# Engineering a minibinder against ribosomal RNA small subunit methyltransferase A

The target was ribosomal RNA small subunit methyltransferase A from *Allorhizobium ampelinum*.

Target sequence: MAALDGLPPLRDVIQRHGLDAKKALGQNFLLDLNITQKVARTAGDLTNATVFEVGPGPGGLTRALLALGAKKVIAIERDSRCLPALAEISDHYPGRLEVIEGDALKTDFEAMAPDGPVKIVANLPYNVGTQLLINWLMPRQWPPFWDSLTLMFQKEVGQRIVAEADDDHYGRLGVLCGWRTEAHMAFDLSPQAFTPPPKVTSTVVHLTPRPAPIPCEIAKLEKLTQAAFGQRRKMLRASLKPLGGEALLNRAEIDPSRRAETLSVEEFCRIANLL

Starting binder sequence: RRRRNDDDDLEEVRRLLREGLRALRNGDMYRYSDAMFRIQQLYRQSDGDIDDDFQDALDRLENALFAYIRGL

Backbone model:
Amino acid sequence: MAALDGLPPLRDVIQRHGLDAKKALGQNFLLDLNITQKVARTAGDLTNATVFEVGPGPGGLTRALLALGAKKVIAIERDSRCLPALAEISDHYPGRLEVIEGDALKTDFEAMAPDGPVKIVANLPYNVGTQLLINWLMPRQWPPFWDSLTLMFQKEVGQRIVAEADDDHYGRLGVLCGWRTEAHMAFDLSPQAFTPPPKVTSTVVHLTPRPAPIPCEIAKLEKLTQAAFGQRRKMLRASLKPLGGEALLNRAEIDPSRRAETLSVEEFCRIANLL
Amino acid sequence: RRRRNDDDDLEEVRRLLREGLRALRNGDMYRYSDAMFRIQQLYRQSDGDIDDDFQDALDRLENALFAYIRGL
Repeated sequence: MAALDGLPPLRDVIQRHGLDAKKALGQNFLLDLNITQKVARTAGDLTNATVFEVGPGPGGLTRALLALGAKKVIAIERDSRCLPALAEISDHYPGRLEVIEGDALKTDFEAMAPDGPVKIVANLPYNVGTQLLINWLMPRQWPPFWDSLTLMFQKEVGQRIVAEADDDHYGRLGVLCGWRTEAHMAFDLSPQAFTPPPKVTSTVVHLTPRPAPIPCEIAKLEKLTQAAFGQRRKMLRASLKPLGGEALLNRAEIDPSRRAETLSVEEFCRIANLL
Repeated sequence: RRRRNDDDDLEEVRRLLREGLRALRNGDMYRYSDAMFRIQQLYRQSDGDIDDDFQDALDRLENALFAYIRGL
């Protein structure tokens, strides 16, 4: 409410600036200040951090990040209609909010990252968020420039991100995320938390980079997981035939009759290191 | 709530898979996401008989997304 920072309620901001959510932009605004504060707290200690916020919309989460102490927020917003509302927030927190009109998918976050802790927070259309997540996990150098990701997804996507071997949702995304990060679903958001409500439950996923992931070439791991999960229903001896099949699996000391869904991240890395 | 047999659901999954793959070729992430969502809804409504077909479609869309990202 107004007690957070003294700025007007978000519904008044939306009305004043004419900010109806646009389906073409995939907009579902998060208006409840209790929920925006909970998301901001999930990102951890903000007091020395620069936070990249992707898709702030009318700035509900932006205000929570600033009020809870983010050193600086750099917000990337595609919808130019939101810029005047974000400018009002910037005026309230002088020097602590920079707003960039642009497409997050075309943004070089690393080039803009200052020294010190960097956190990324996003409420985006879900496949834009998945594409960004994959981009943030794919650099050749590790650890990455960012210290944590706090991202909202459809719950089924969050389940794939945190999935481990033998989980129903386990696939390529789960292997990539488990290899380079520690990830968990922090809490669910009902559709009614958003305006307009999306069709399904959302979840807040928090990811931190592993300082020392199992050594593995990313290109080899990607080639392996593409093959393995491209034929999920087959035994690995069959799905990995183009990569060496049973001989490869025997060298890795992995039973060729197993299926992709049963292999741990360590086991995938063992196979990949023999490619 | 739909009253569909397995053949109707399989046809719909295949249609949604094609739509999602086409959306990626055109860079239409909204339509790609909608295809994924609709397949996931059919999977949640499934009684289990064709769960592998839903998972196969979701894996193919995921592989296509990774390939699309690598092409950027």

Nothing was measured in the laboratory: all structures and all effects on binding were computed.

## The helical binding face

The first mutant, M36W/F37V/I69Q, altered helices 2 and 3 of the starting binder, the initial template. Met36 had grazed target Arg160, Phe37 had rested against target Gln154, Lys199 and Val200, and Ile69 had covered target Gln131 and Ile134. The mutant was predicted to bind far worse. Trp36 leaned on target Arg160 and Gln69 hydrogen-bonded to target Gln131 and Asn135, but Val37 scarcely reached the target. Lost nonpolar contact may have outweighed the gains, although no single mutation could be blamed.

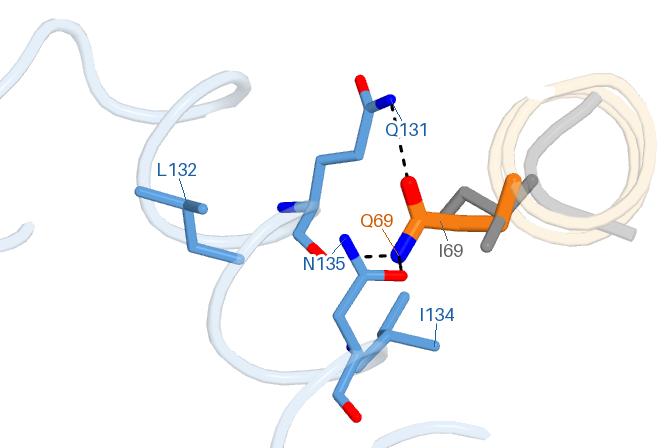
The I69Q mutation, with the old side chain in gray, the new one in orange, and target Gln131, Ile134 and Asn135 in blue. The close-ups each come from a single predicted structure, whose polar contacts are dashed; the text goes by what most predictions agree on, which may be fewer bonds.

F66I replaced a helix 3 ring that lay among target Ile134, Arg172, Leu173, Leu176 and Glu222. It was expected to reduce affinity. The binder adopted a different pose, with Ile66 against target Tyr126, suggesting that the smaller, branched side chain could not fill the original site.

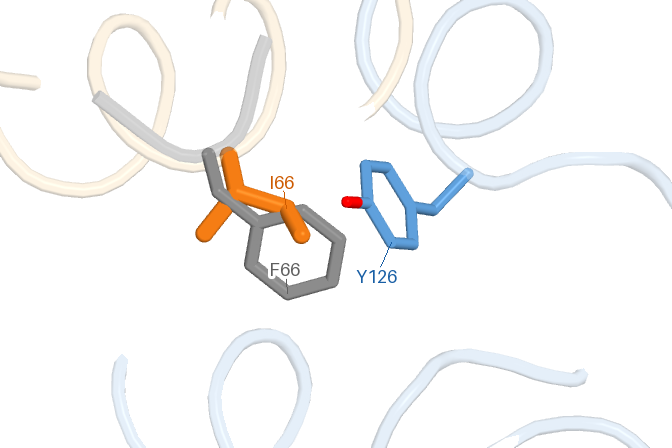
F66I near target Tyr126, with the old binder superimposed on the new pose.

## Helix 3 and the target's charged loops

E62L removed a carboxylate that formed a salt bridge with target Arg160 and a hydrogen bond to the backbone of target Arg172, beside Leu173. The mutation was computed to be highly unfavorable. No reliable binding pose emerged, plausibly because leucine could supply neither polar interaction.

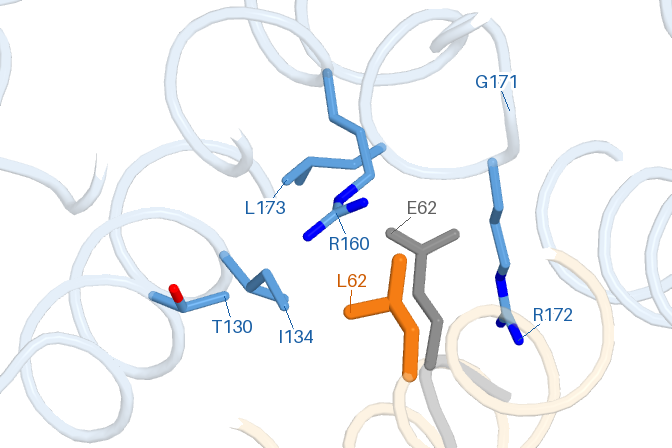
E62L shown with target Arg160, Gly171, Arg172 and Leu173.

One turn away, D59L replaced the aspartate paired with target Arg232. It was predicted to destabilize the complex severely. Again the binder could not be placed with confidence, which suggested a need for negative charge here too.

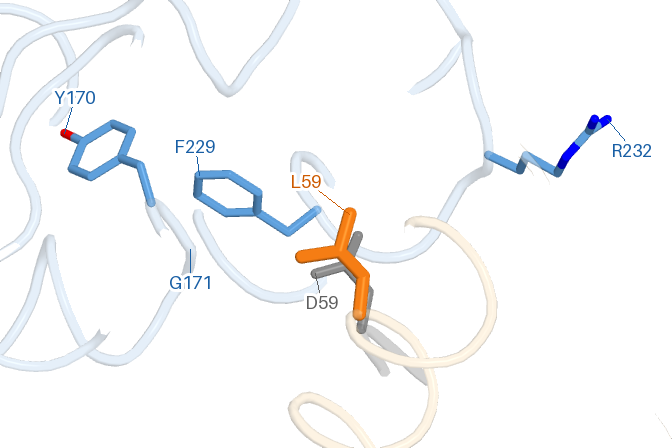
D59L shown with target Tyr170, Phe229 and Arg232.

D56Q neutralized an aspartate that only brushed target Gly230 and Arg233. Predicted binding was essentially unchanged, and the template was retained. Gln56 made no lasting target contact, while binder Asp52 gained a salt bridge to target Arg233. This loosely engaged acid appeared dispensable.

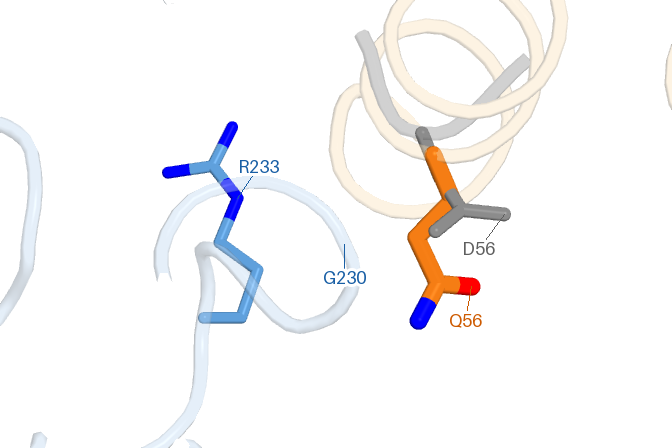
D56Q shown with target Gly230 and Arg233.

D59Q exchanged the acidic partner of target Arg232 for a neutral amide. This mutant was expected to have much lower affinity. Gln59 lay against target Phe229 without the salt bridge, and binder Arg44 lost its bridge to target Glu156. Since neither leucine nor glutamine could stand in for aspartate, the charge itself probably mattered.

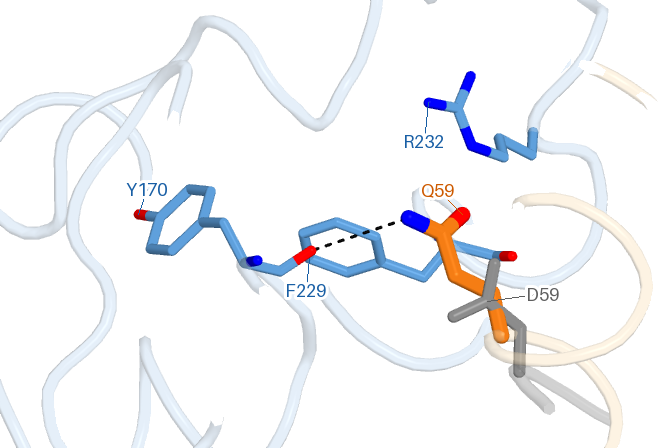
D59Q shown with target Tyr170, Phe229 and Arg232.

Q55K changed a glutamine that hydrogen-bonded to the backbone of target Asp168 and touched target Arg232. The mutant was predicted to bind better and became the template. Lys55 formed a salt bridge with Asp168, which apparently outweighed the cost of sitting near the positive Arg232.

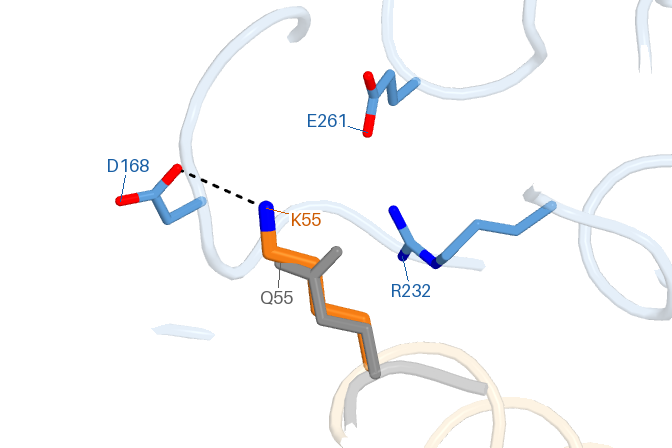
Q55K shown with target Asp168, Arg232 and Glu261.

## Helix 2 and the far end of helix 3

Q40F placed a ring where a helix 2 glutamine had made only glancing contact with target Gln154, Glu156, Val157 and Arg160. It was expected to enhance affinity and was carried forward. Phe40 settled against target Glu156, Val157 and Arg160, while binder Met29, Met36 and Tyr43 gained contacts. The ring probably suited the nonpolar surface offered by the valine and the carbon stems of its charged neighbors.

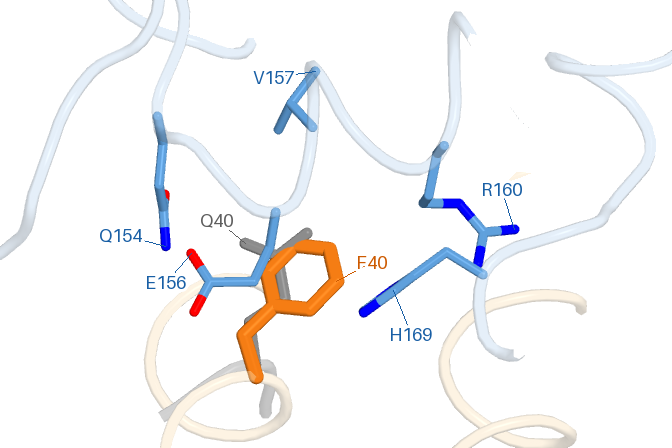
Q40F shown with target Glu156, Val157, Arg160 and His169.

I69V shortened the helix 3 side chain lying on target Gln131 and Ile134. The computed effect was negligible, so Ile69 stayed. Valine reached both partners, with some contacts shifting elsewhere, and the extra carbon of isoleucine seemed unnecessary.

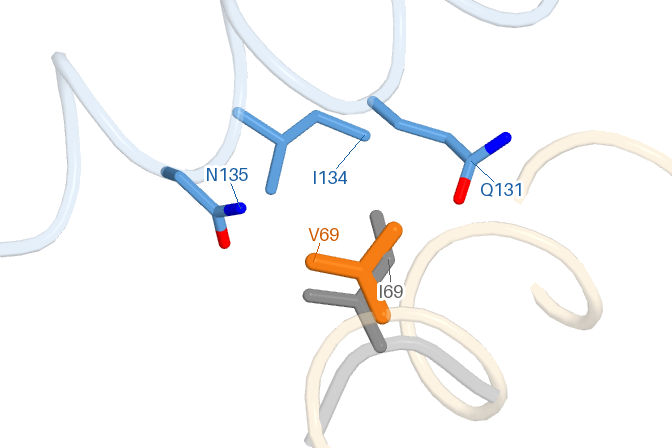
I69V shown with target Gln131, Ile134 and Asn135.

Y30W enlarged a helix 2 ring that touched target Lys23. The mutant was predicted to bind about as well as the template and was set aside. Trp30 merely skimmed target Lys23 and Gly26, so its added surface apparently went unused.

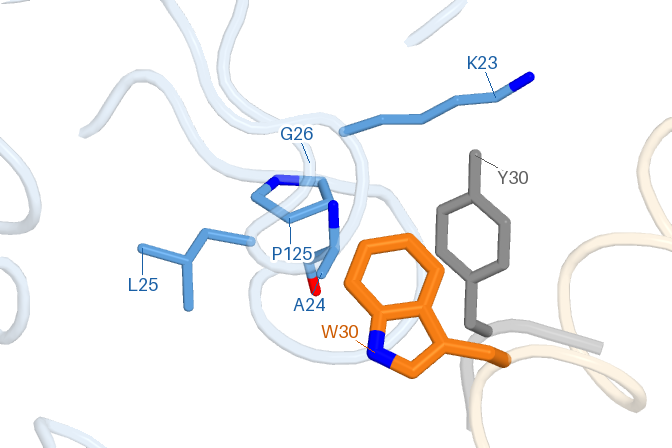
Y30W shown with target Lys23, Gly26 and Pro125.

F40L put an aliphatic side chain in place of the ring spanning target Glu156, Val157 and Arg160. It was computed to be unfavorable. Leu40 kept only the Glu156 contact, and binder Phe37 parted from target Val200. Position 40 thus seemed to need breadth as well as hydrophobicity.

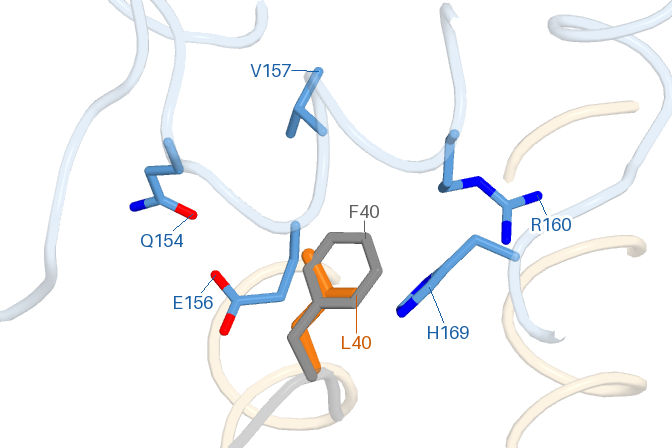
F40L shown with target Glu156, Val157 and Arg160.

## Around target Tyr126 and Arg233

In M36I/D53R/N63Q, the outgoing Met36 had touched target Tyr126, Asp53 had paired with target Arg233, and Asn63 had hydrogen-bonded to target Arg172 and the Gln226 backbone. Together the mutations were predicted to destabilize the complex greatly. Ile36 and Gln63 preserved their predecessors' contacts, whereas Arg53 brought a positive charge up to Arg233. Repulsion was a plausible cause, but the three effects could not be separated.

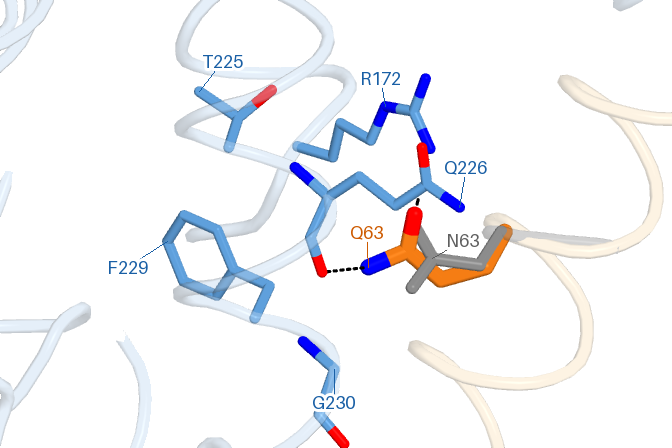
N63Q shown with target Arg172, Gln226 and Phe229.

F37M/Y43F/I50L altered two helix 2 residues and one in a loop. Phe37 had contacted target Gln154, Lys199 and Val200, Tyr43 had contacted target His169, and Ile50 had no consistent target partner. The combination was predicted to stabilize the complex and became the template. Met37 lay against target Tyr126 and Gln154, Phe43 met target Asp168 and His169, and binder Phe40 also reached His169. Leu50 remained unengaged. Helix 2 may have fitted more closely, though no one mutation could be credited.

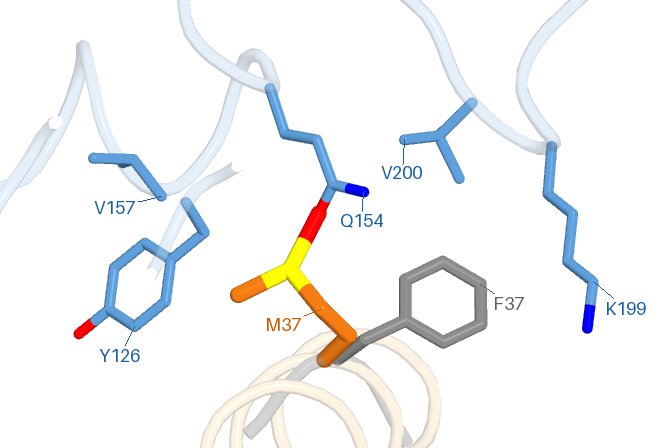
F37M shown with target Tyr126, Gln154, Lys199 and Val200.

L65Y replaced a helix 3 leucine nestled against target Thr130 and Ile134. Weaker binding was predicted. Tyr65 kept both contacts and added backbone hydrogen bonding at target Asn127 and Gln131, so the contacts did not explain the loss. Accommodating a larger, more polar group may have carried a cost.

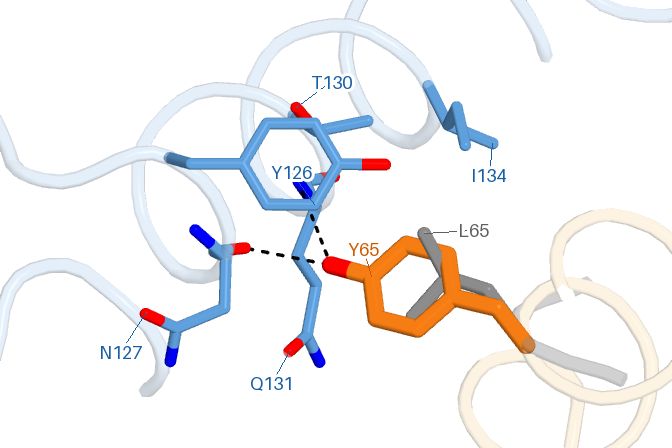
L65Y shown with target Asn127, Thr130, Gln131 and Ile134.

S33N lengthened a small helix 2 residue adjoining target Tyr126 and Asn127. It was expected to leave affinity much the same and was not adopted. Asn33 hydrogen-bonded to the Tyr126 backbone, but binder Tyr32 lost contact with that tyrosine, and such gains and losses perhaps canceled.

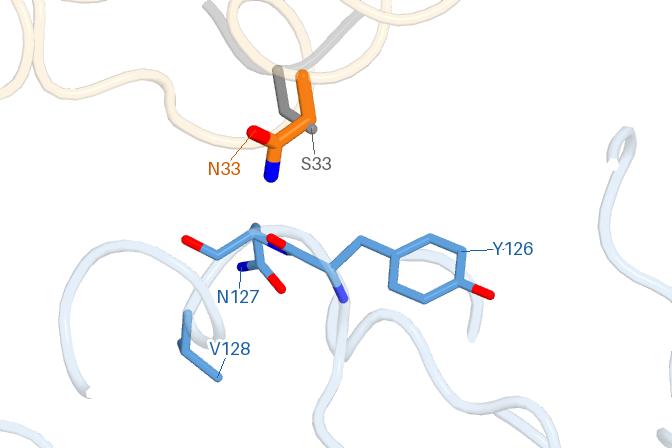
S33N shown with target Tyr126, Asn127 and Val128.

## The acidic side chains of helix 3

D53Y replaced the aspartate that formed a salt bridge with target Arg233. It was computed to be roughly neutral, and Asp53 was kept. Tyr53 rested against the arginine, perhaps compensating for the bridge. That bridge therefore seemed replaceable, and its loss alone was unlikely to explain the result for M36I/D53R/N63Q.

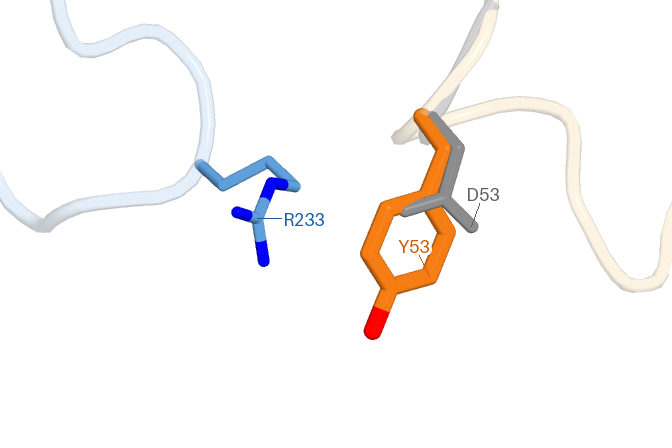
D53Y shown with target Arg233.

E62A truncated the glutamate that paired with target Arg160 and, in this template, hydrogen-bonded to the backbones of target Arg172 and Leu173. The mutation was expected to reduce affinity sharply. Ala62 hardly reached Arg160, and binder Tyr32 and Phe43 lost contacts as well. As with E62L, the missing carboxylate was the likely cause.

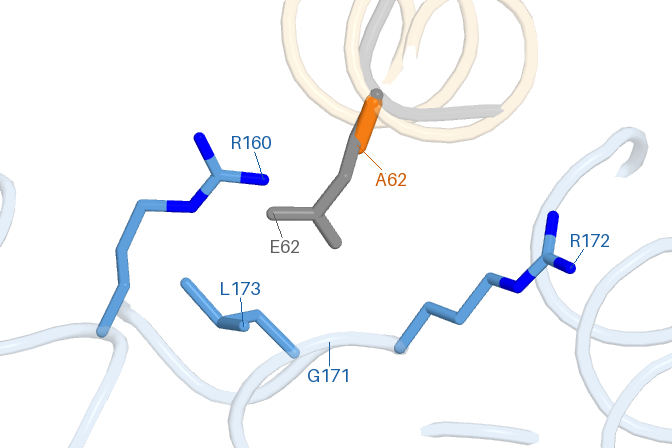
E62A shown with target Arg160, Arg172 and Leu173.

## The whole interface

The best design overall was the F37M/Y43F/I50L mutant, which also carried Q55K and Q40F. It was predicted to bind far better than the starting binder, and its interface was modeled with confidence.

Final binder sequence: RRRRNDDDDLEEVRRLLREGLRALRNGDMYRYSDAMMRIFQLFRQSDGDLDDDFKDALDRLENALFAYIRGL

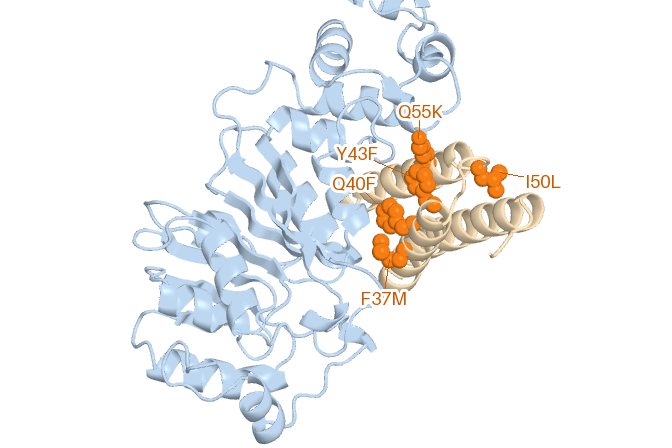
The final complex, with the target in pale blue, the binder in pale orange, and side chains that differ from the start as orange spheres.

On helix 3, the predictions favored two acidic anchors: Asp59 between target Arg160 and Arg232, and Glu62 joining target Arg160 to the Arg172 and Leu173 backbone. They also favored a lysine at binder position 55 opposite target Asp168, and phenylalanines at position 40, over target Val157, and position 66, against target Ile134, Leu173 and Leu176. Binder Met37, Phe43 and Leu50 were supported only as a group.

The predictions disfavored uncharged replacements at binder positions 59 and 62, smaller aliphatic residues at 40 and 66, tyrosine at 65 and, less certainly, positive charge at 53. They tolerated the single mutations tried at 30, 33, 53, 56 and 69. Overall, they favored well-placed complementary charges and broad nonpolar contact, while an added hydrogen bond was no guarantee of better predicted binding.